Biochemist: Which surface of the target, a bacterial type 11 methyltransferase, does this nanobody cover?

The target sequence is: MNNLPLLDNNWNTDLYEDKHAFVWQYGENLLKVLNPKLGESILDLGCGTGQLTEKIAQAGAEVTGIDRASSMIETARQNYPHLRFDVADARDFQVLKPLDAVFSNAVLHWIKEADAAIASIHQALKPGGRFVAEFGGKGNIQAIVTALYSALEAIAISPQALNPWYFPSIGEYATLLEQQGFDVTYATLFARPTPLTEGEAGMANWLEMFADVFLAGLSADQKIQIIRTVEEHLLPTLYQQGNWTADYRRIRIVAIKL

The starting nanobody is: QVQLVESGGGVVQPGRSLRLSCAASGMTFIFAGMGWYRQAPGKQRELVASITGYGDTTNYADSVKGRFTISRDNSKNTMYLQMNSLKPEDTAVYYCARLLERGFEGEPAKIYWGQGTQVTVSS

The two are predicted to dock like this:
């Protein structure tokens, strides 16, 4: 799908700037942890449309962005035609030469094969190179997941096998990293509640967009009923002053290839 | 699969009206935040009007406030743009869109676009 050419980052100033600001600002905090230096070779793993890749390049690093979604890469190339972007899978990618760092923001919770992704990252790094990442961790969107599971179970759908996410604890993820030759030098797990857009329909849009795998087998009427049931459960805790909030929790790590 | 099909474009004289329609399928329309965008030759695509899911809140670009009205009919899965008092500056390809404005934990927004319908305002 060709949605937004390069100019679409600015196509709806009233809507687009506000909504992209949260995503961009969260990633900038992780950039401070990455601390890119002039001349470093860095990979942006799951780069999306390239905003953080550009920030890394501005520090003087030789950066490449990769993403599994070809539509994201098309947009990134339009946004930043002087940067290198490639379509690639985090679980199985190759680099031309060893990297000083791998950076990943908001991607790894989609990848249940965490051992495969860690192995690819380890292989891509120089000895002493760093892996810096932040993504959804243990307890992420727990209120939403609980409400969704309850609603689906009430209509005899078992939701556990449908869950597409990997939300590890610090202990779980650090153990995987250490088993694959990393020294974990920093780890934290923290709440980051995030306002949604679209007013009263914000949670419904979120569910249809990101929880689609749970809803795909439902009739149109069932989908509406499930979503309204989830909204009813979450209203006291996640709806305030006309807006919904996603109850995100993030894991952030720094690991050094031994 | 989400499909958005615009209709109602055409060539009109300044000061006249047009009504655009957007038929939506492959999605649960009543939840969808929807918008009309336009792109004049050589210019960036811009928001003209938007309407939230459930239909409670509308928003308009300053250049069209008071002249254009966005609405939706959930029973027909259709969004409308009533364009009154048209000016030559309104000449553009008009796109229906569903805007999914916030990625999951930092993913970029996703947008579903229609094919576009040409509106030409000229004497």
């Amino acid at each position: 799908m060709n949605n937004l050419p390069l100019l679409d980052n600015n196509w709806n100033t009233d809507l687009y700037e506000d909504k992209h600001a949260f995503v961009w600002q969260y990633g900038e905090n992780l950039l401070k942890v990455l601390n890119p230096k002039l001349g470093e070779s860095i990979l942006d793993l799951g780069c999306g449309t390239g905003q953080l890749t550009e920030k890394i390049a501005q520090a003087g690093a030789e950066v490449t962005g990769i993403d599994r979604a070809s539509s994201m890469i098309e947009t990134a190339r339009q946004n930043y035609p002087h940067l290198r972007f490639d379509v690639a899978d985090a679980r199985d990618f190759q680099v031309l030469k060893p990297l000083d760092a791998v950076f990943s923001n908001a991607v790894l919770h989609w990848i249940k094969e965490a051992d495969a992704a860690i192995a690819s990252i380890h292989q891509a790094l120089k000895p002493g190179g760093r892996f810096v990442a932040e993504f959804g961790g243990k307890g992420n969107i727990q209120a939403i997941v609980t409400a969704l599971y309850s609603a689906l179970e009430a209509i005899a759908i078992s939701p556990q096998a449908l869950n597409p996410w990997y939300f590890p604890s610090i202990g779980e993820y650090a153990t995987l990293l250490e088993q694959q030759g990393f020294d974990v030098t920093y780890a934290t797990l923290f709440a980051r509640p995030t306002p949604l857009t679209e007013g009263e329909a914000g949670m419904a849009n979120w569910l249809e967009m990101f929880a689609d795998v749970f809803l795909a087998g439902l009739s149109a009427d069932q989908k509406i009923q499930i979503i309204r049931t989830v909204e009813e459960h979450l209203l006291p805790t996640l709806y305030q002053q006309g807006n919904w909030t996603a109850d995100y929790r993030r894991i952030r790590i720094v690991a050094i290839k031994l | 699969q989400v499909q958005l099909v615009e209709s109602g474009g055409g060539v009109v004289q300044p000061g006249r009206s047009l009504r655009l329609s957007c038929a939506a399928s492959g999605m649960t329309f009543i939840f969808a935040g929807m918008g009309w965008y336009r792109q004049a030759p050589g210019k960036q695509r811009e928001l003209v009007a938007s309407i939230t899911g459930y239909g409670d809140t509308t928003n308009y670009a300053d250049s069209v406030k008071g002249r254009f009205t966005i609405s939706r009919d959930n029973s027909k899965n259709t969004m409308y743009l009533q364009m009154n008092s048209l000016k030559p500056e309104d000449t553009a390809v008009y796109y229906c869109a569903r805007l999914l404005e916030r990625g999951f934990e930092g993913e970029p927004a996703k947008i579903y676009w229609g094919q576009g319908t040409q509106v030409t305002v000229s004497s």

Structural biologist: Its CDR1 and CDR2 loops lie on a largely helical patch that includes target Ala204, Asn205, Glu208, Ile224 and Glu231, while CDR3 reaches toward target Trp110 and Arg250. Every structure and effect here is a prediction, with no binding measurements behind it. Numbering is sequential along each chain, rather than by an antibody scheme.

Biochemist: What does Thr28→Leu do in the binder's CDR1?

Structural biologist: Thr28 rests on target Ile224 and hydrogen-bonds to Glu208 through both side chain and backbone. The replacement is predicted to stabilize the complex, making this mutant the current lead. In a shifted pose, leucine keeps the backbone bond and lies against target Glu208, Ala220 and Lys223. Its larger nonpolar surface probably repays the loss of the hydroxyl.

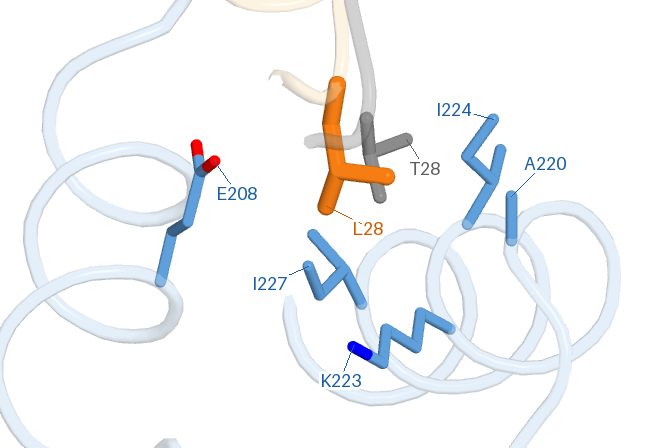
Binder Thr28→Leu, with the old side chain gray, the new one orange, and target residues including Glu208, Ala220 and Lys223 blue. These views use one predicted model apiece and draw its polar contacts as dashes; some don't hold up in repeat predictions, and the text doesn't count them.

Biochemist: And Leu99→Glu, in CDR3?

Structural biologist: Leu99 touches target Leu15. Glutamate is predicted to destabilize the complex, so leucine stays. The new side chain keeps that contact and forms a salt bridge with target Lys19, but it also approaches target Glu198, where repulsion may outweigh the gain.

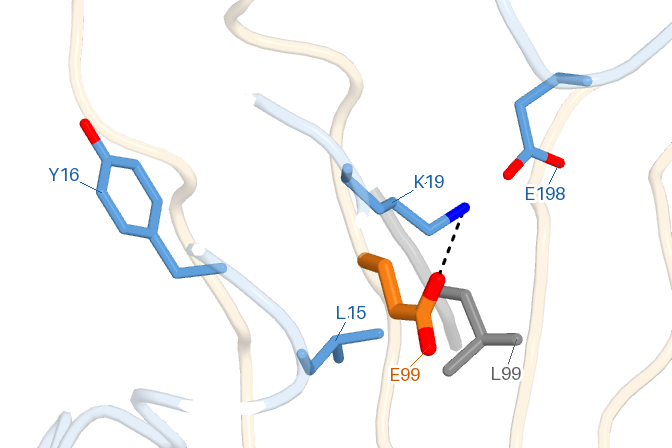
Binder Leu99→Glu with target Leu15, Lys19 and Glu198.

Biochemist: How about Arg102→Glu together with Glu107→Ile?

Structural biologist: In CDR3, Arg102 contacts target Trp24, and Glu107 contacts target Phe210. The pair is predicted to destabilize the complex severely and is dropped. No reliable pose emerges, so contacts cannot explain the result or show which replacement is responsible.

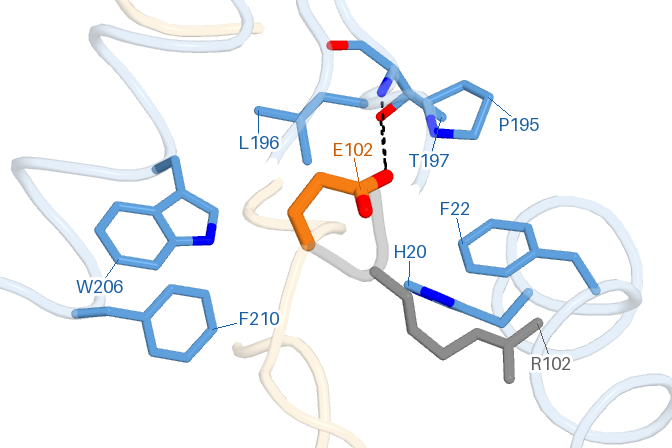
Binder Arg102→Glu with target Phe22, Pro195 and Phe210.

Biochemist: What happens with Phe31→Gln and Phe104→Met?

Structural biologist: Phe31, in CDR1, sits on target Ala204, Ile224 and Ile227, with a backbone hydrogen bond to Asn205. Phe104, in CDR3, nestles among target His109, Trp110, Trp206, Phe210 and Tyr248. A large destabilization is predicted, and the current lead stands. The mutant cannot be placed with confidence. Losing two aromatic rings may cost nonpolar contact, but their effects cannot be separated.

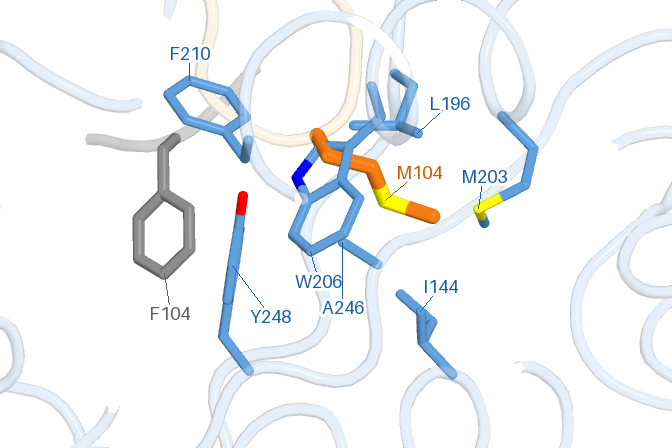
An overlay of binder Phe104→Met with target Trp206, Phe210 and Tyr248.

Biochemist: And Tyr54→Phe with Phe104→Gln?

Structural biologist: Tyr54, in CDR2, lies against target Glu200, Ala201 and Glu231 and hydrogen-bonds to the last, while Phe104 occupies that aromatic cluster. This mutant is also predicted to destabilize the complex greatly, so neither replacement is kept. It removes a hydroxyl at one site and a ring at the other, but without a trustworthy pose the cause remains open.

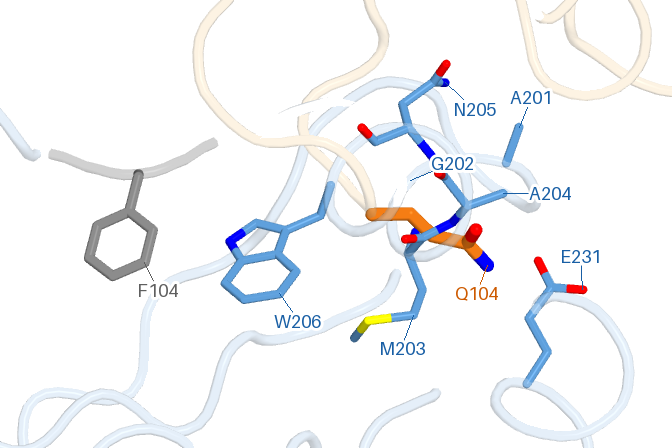
An overlay of binder Phe104→Gln with target Ala204, Asn205 and Trp206.

Biochemist: What about Glu105→Leu alone?

Structural biologist: This CDR3 glutamate forms salt bridges with target Arg192 and Arg250, although it also sits near Glu134. Predicted stability is essentially unchanged, and glutamate stays. Leucine meets target Ala106, His109, Phe135, Tyr248 and Arg250, with a backbone hydrogen bond to that arginine. New packing and relief from repulsion may balance the lost salt bridges.

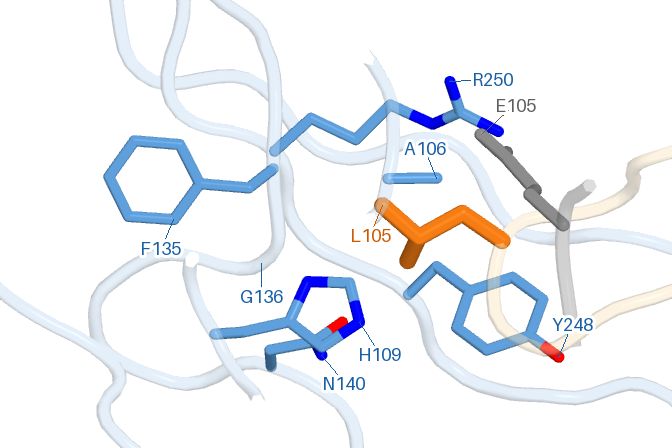
Binder Glu105→Leu with target His109, Phe135, Tyr248 and Arg250.

Biochemist: How does Tyr54→Val fare alongside Gly103→Tyr?

Structural biologist: Tyr54 has its bond to target Glu231, and the backbone of Gly103, in CDR3, bonds to target Tyr248. Together the replacements are predicted to destabilize the complex sharply and are discarded. The pose is too uncertain to interpret. Valine lacks tyrosine's reach and hydroxyl, which could matter, but either change may contribute.

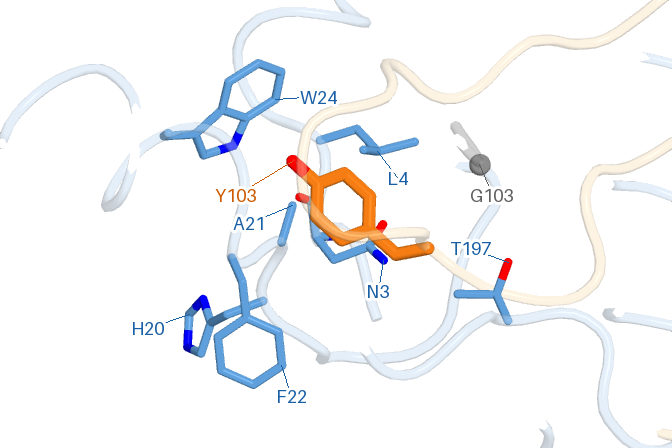
An overlay of binder Gly103→Tyr with target His20, Phe22 and Trp24.

Biochemist: What comes of Gly55→Ser with Glu101→Gln?

Structural biologist: Gly55, in CDR2, has no consistent partner. Glu101, in CDR3, hydrogen-bonds to target Thr197 but lies close to Glu198. The mutant is predicted to stabilize the complex and becomes the current lead. Ser55 only grazes target Glu200. Gln101 keeps the original bond, adds others to the backbone of target Thr197 and Gly202, and contacts Leu196 and Trp206. A neutral amide avoids repulsion and can donate hydrogen bonds, a plausible explanation, though serine's share is unknown.

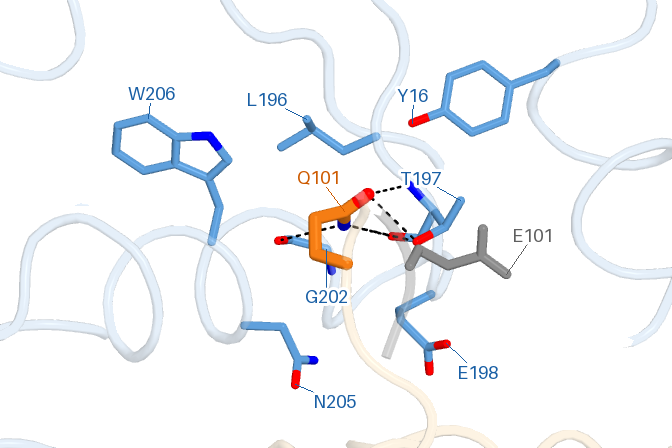
Binder Glu101→Gln with target Thr197, Glu198, Gly202 and Trp206.

Biochemist: What does Arg102→Gly do?

Structural biologist: In the current lead, Arg102 only brushes target Thr197 and Phe210. The replacement is predicted to leave the complex about as stable as before and is not carried forward. Glycine makes glancing contact with target Tyr16, His20 and Phe210. The arginine side chain seems to contribute little in this setting.

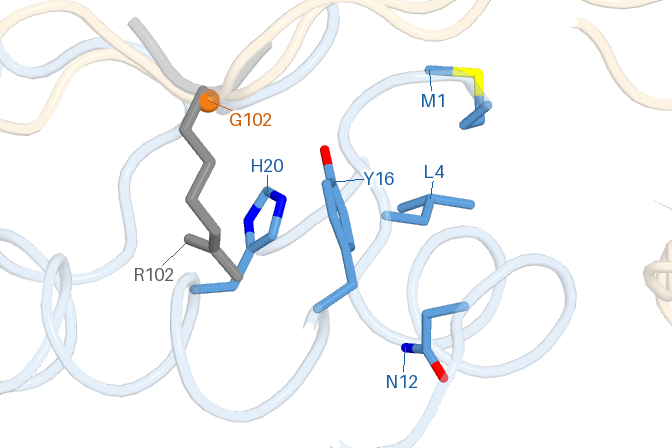
Binder Arg102→Gly with target Tyr16 and His20.

Biochemist: And Leu99→Arg combined with Phe104→Gln?

Structural biologist: Leu99 now touches target Trp11, while Phe104 is surrounded by target His109, Trp110, Ile141, Trp165, Trp206 and Tyr248. The combination is predicted to stabilize the complex, so both replacements enter the current lead. The pose shifts, Arg99 forms a salt bridge with target Glu198, and Gln104 has no lasting contact. Charge attraction would fit the opposite result with glutamate at binder position 99, though arginine is not assessed alone. The contacts do not explain why losing the ring is tolerated.

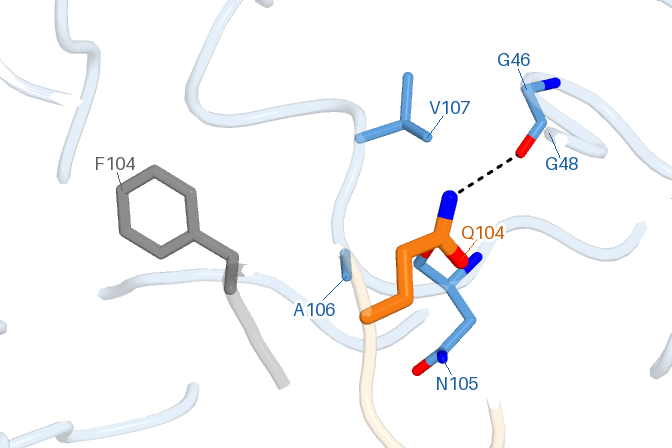
An overlay of binder Phe104→Gln with target Gly48, Asn105 and Ala106.

Biochemist: What about Tyr112→Trp, at the end of CDR3?

Structural biologist: Tyr112 leans on target Trp11. Tryptophan is predicted to destabilize the complex, so tyrosine remains. The larger ring scarcely reaches target Met209, and binder Gln101 loses contact with target Trp206. The extra bulk may disturb how the loop sits.

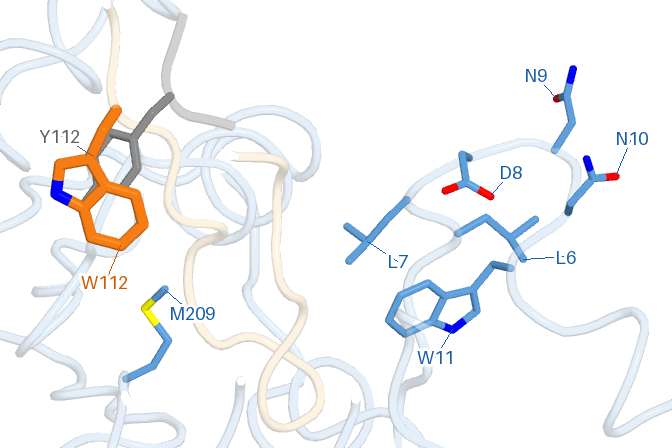
Binder Tyr112→Trp with target Trp11 and Met209.

Biochemist: How do Phe31→Ile and Gly103→His do together?

Structural biologist: Phe31 still covers target Ala204, Ile224 and Ile227, while Gly103 just skims target Phe210. Predicted to stabilize the complex, this mutant takes over as the current lead. Ile31 retains the backbone bond to target Asn205 and fits against Ala204, Asn205 and Glu208. His103 meets target Met209. As the pose adjusts, binder Leu28 gains target Ile224 and binder Tyr54 gains target Ala204. A closer fit across the helices may be the benefit, but neither replacement can take sole credit.

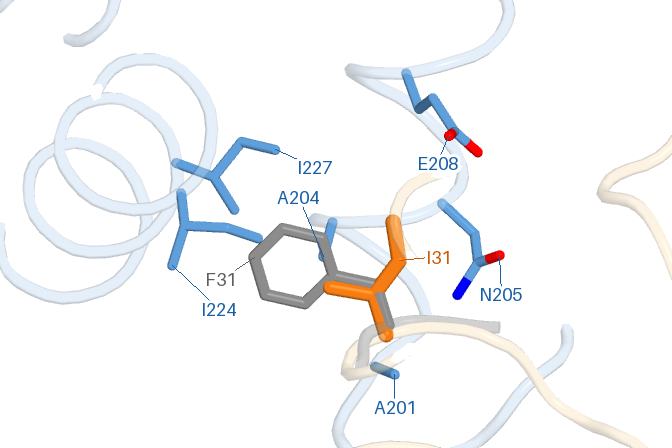
Binder Phe31→Ile with target Ala204, Asn205, Glu208 and Ile224.

Biochemist: And Tyr54→Arg with Glu105→Asp?

Structural biologist: Tyr54 now contacts target Glu200, Ala201, Ala204 and Arg228, besides bonding to Glu231. Glu105 touches target Tyr26. The prediction is a strongly destabilized complex, and both are set aside. Arg54 pairs with target Glu231 but comes near the positive Arg228, while Asp105 forms salt bridges with target Arg192 and Arg250. Binder Ile30 and Ile31 also lose some packing. That loss and the repulsion may outweigh the new salt bridges.

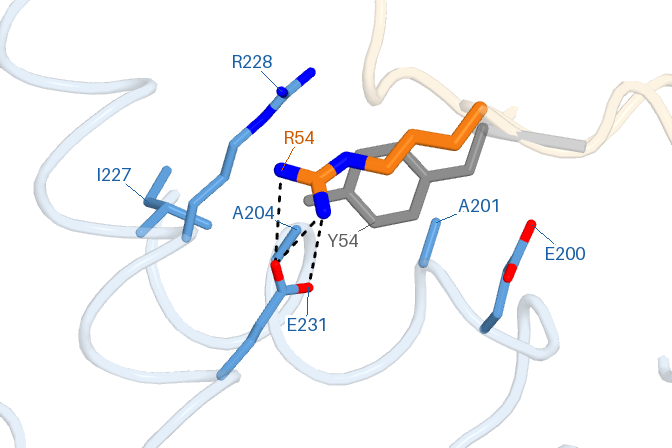
Binder Tyr54→Arg with target Glu200, Arg228 and Glu231.

Biochemist: What if Tyr54→Arg comes with His103→Gly instead?

Structural biologist: Tyr54 starts from the same contacts, and His103 from target Met209. This pair is predicted to destabilize the complex too, though less severely, and the current lead holds. Arg54 bridges to target Glu200 and Glu231, still close to Arg228, and the Gly103 backbone bonds to target Tyr248. Binder Ile30 again parts from target Ile224. Arginine is the common suspect, although neither mutant isolates it.

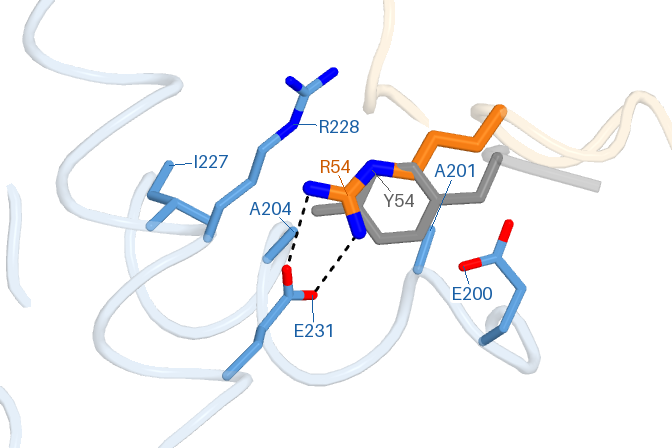
Binder Tyr54→Arg with target Glu200, Ala204, Arg228 and Glu231.

Biochemist: How does Tyr112→Trp behave in this background?

Structural biologist: Here Tyr112 has no persistent contact with the target. Once more the replacement is predicted to destabilize the complex and is left out. Tryptophan finds no partner either, so the effect is probably indirect: the pose shifts, binder Arg99 loses its salt bridge to target Glu198, and binder Gln101 loses packing against target Leu196 and Asn205.

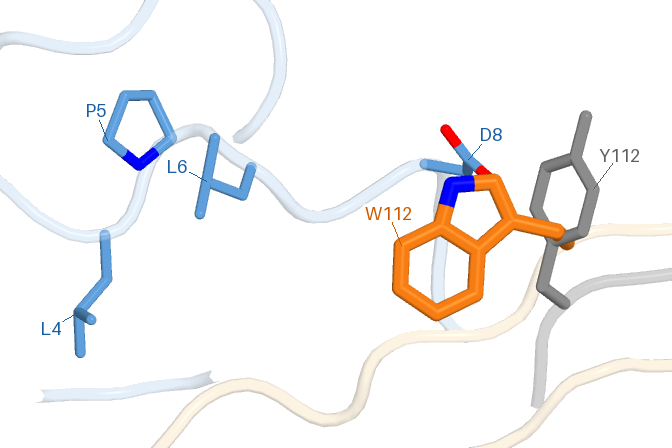
Binder Tyr112→Trp with target Leu4, Pro5, Leu6 and Asp8.

Biochemist: And Tyr54→Phe by itself?

Structural biologist: Tyr54 has its ring against the target and its hydrogen bond to target Glu231. Removing just the hydroxyl is predicted to destabilize the complex, so tyrosine is retained. Phenylalanine still touches target Glu200, Ala201, Ala204 and Arg228 but loses Glu231, and binder Leu28 slips off target Ile224. With the overall pose preserved, the missing hydrogen bond is the likeliest cause.

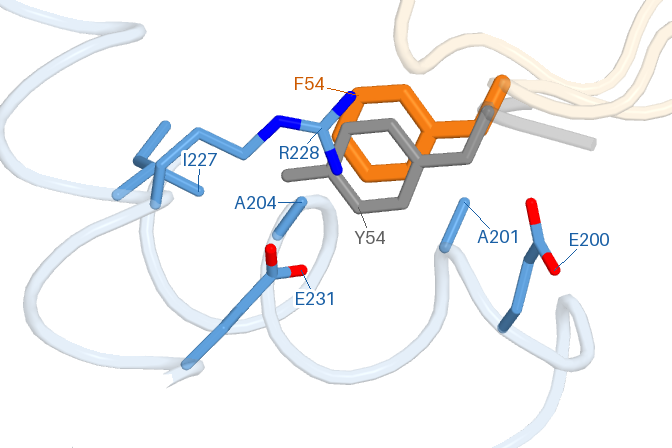
Binder Tyr54→Phe with target Ala201, Arg228 and Glu231.

Biochemist: Which design ranks highest overall?

Structural biologist: The one carrying Thr28→Leu, Phe31→Ile, Gly55→Ser, Leu99→Arg, Glu101→Gln, Gly103→His and Phe104→Gln. Its complex is predicted to be far more stable than the starting one, and its interface is modelled with confidence.

Its sequence is: QVQLVESGGGVVQPGRSLRLSCAASGMLFIIAGMGWYRQAPGKQRELVASITGYSDTTNYADSVKGRFTISRDNSKNTMYLQMNSLKPEDTAVYYCARRLQRHQEGEPAKIYWGQGTQVTVSS

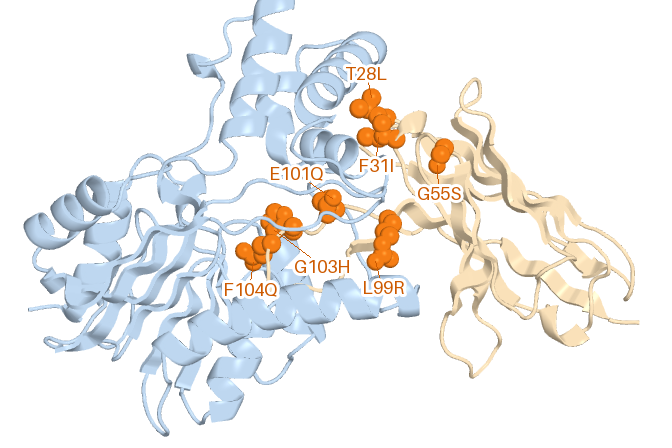
The whole final complex, with the target pale blue, the binder pale orange, and side chains that differ from the start as orange spheres.

Biochemist: So what does this target want from a binder?

Structural biologist: The predictions favor aliphatic CDR1 side chains against the helices. Binder Leu28, Ile30 and Ile31 cover the patch around target Ala204 and Ile224, with backbone bonds to target Glu208 and Asn205. At binder position 54 they favor tyrosine, which supplies both a ring and a hydroxyl for target Glu231.

In CDR3, they favor positive or neutral polar groups facing the target's acidic surface: binder Arg98 at target Glu208, binder Arg99 at target Glu198, and binder Gln101 bonding to the neighboring loop. Binder His103 adds contact with target Met209. Among the retained replacements, only Leu28 is supported in isolation.

The predictions argue against acidic side chains near target Glu198, tryptophan at binder position 112, and giving up binder Tyr54, even in exchange for extra salt bridges.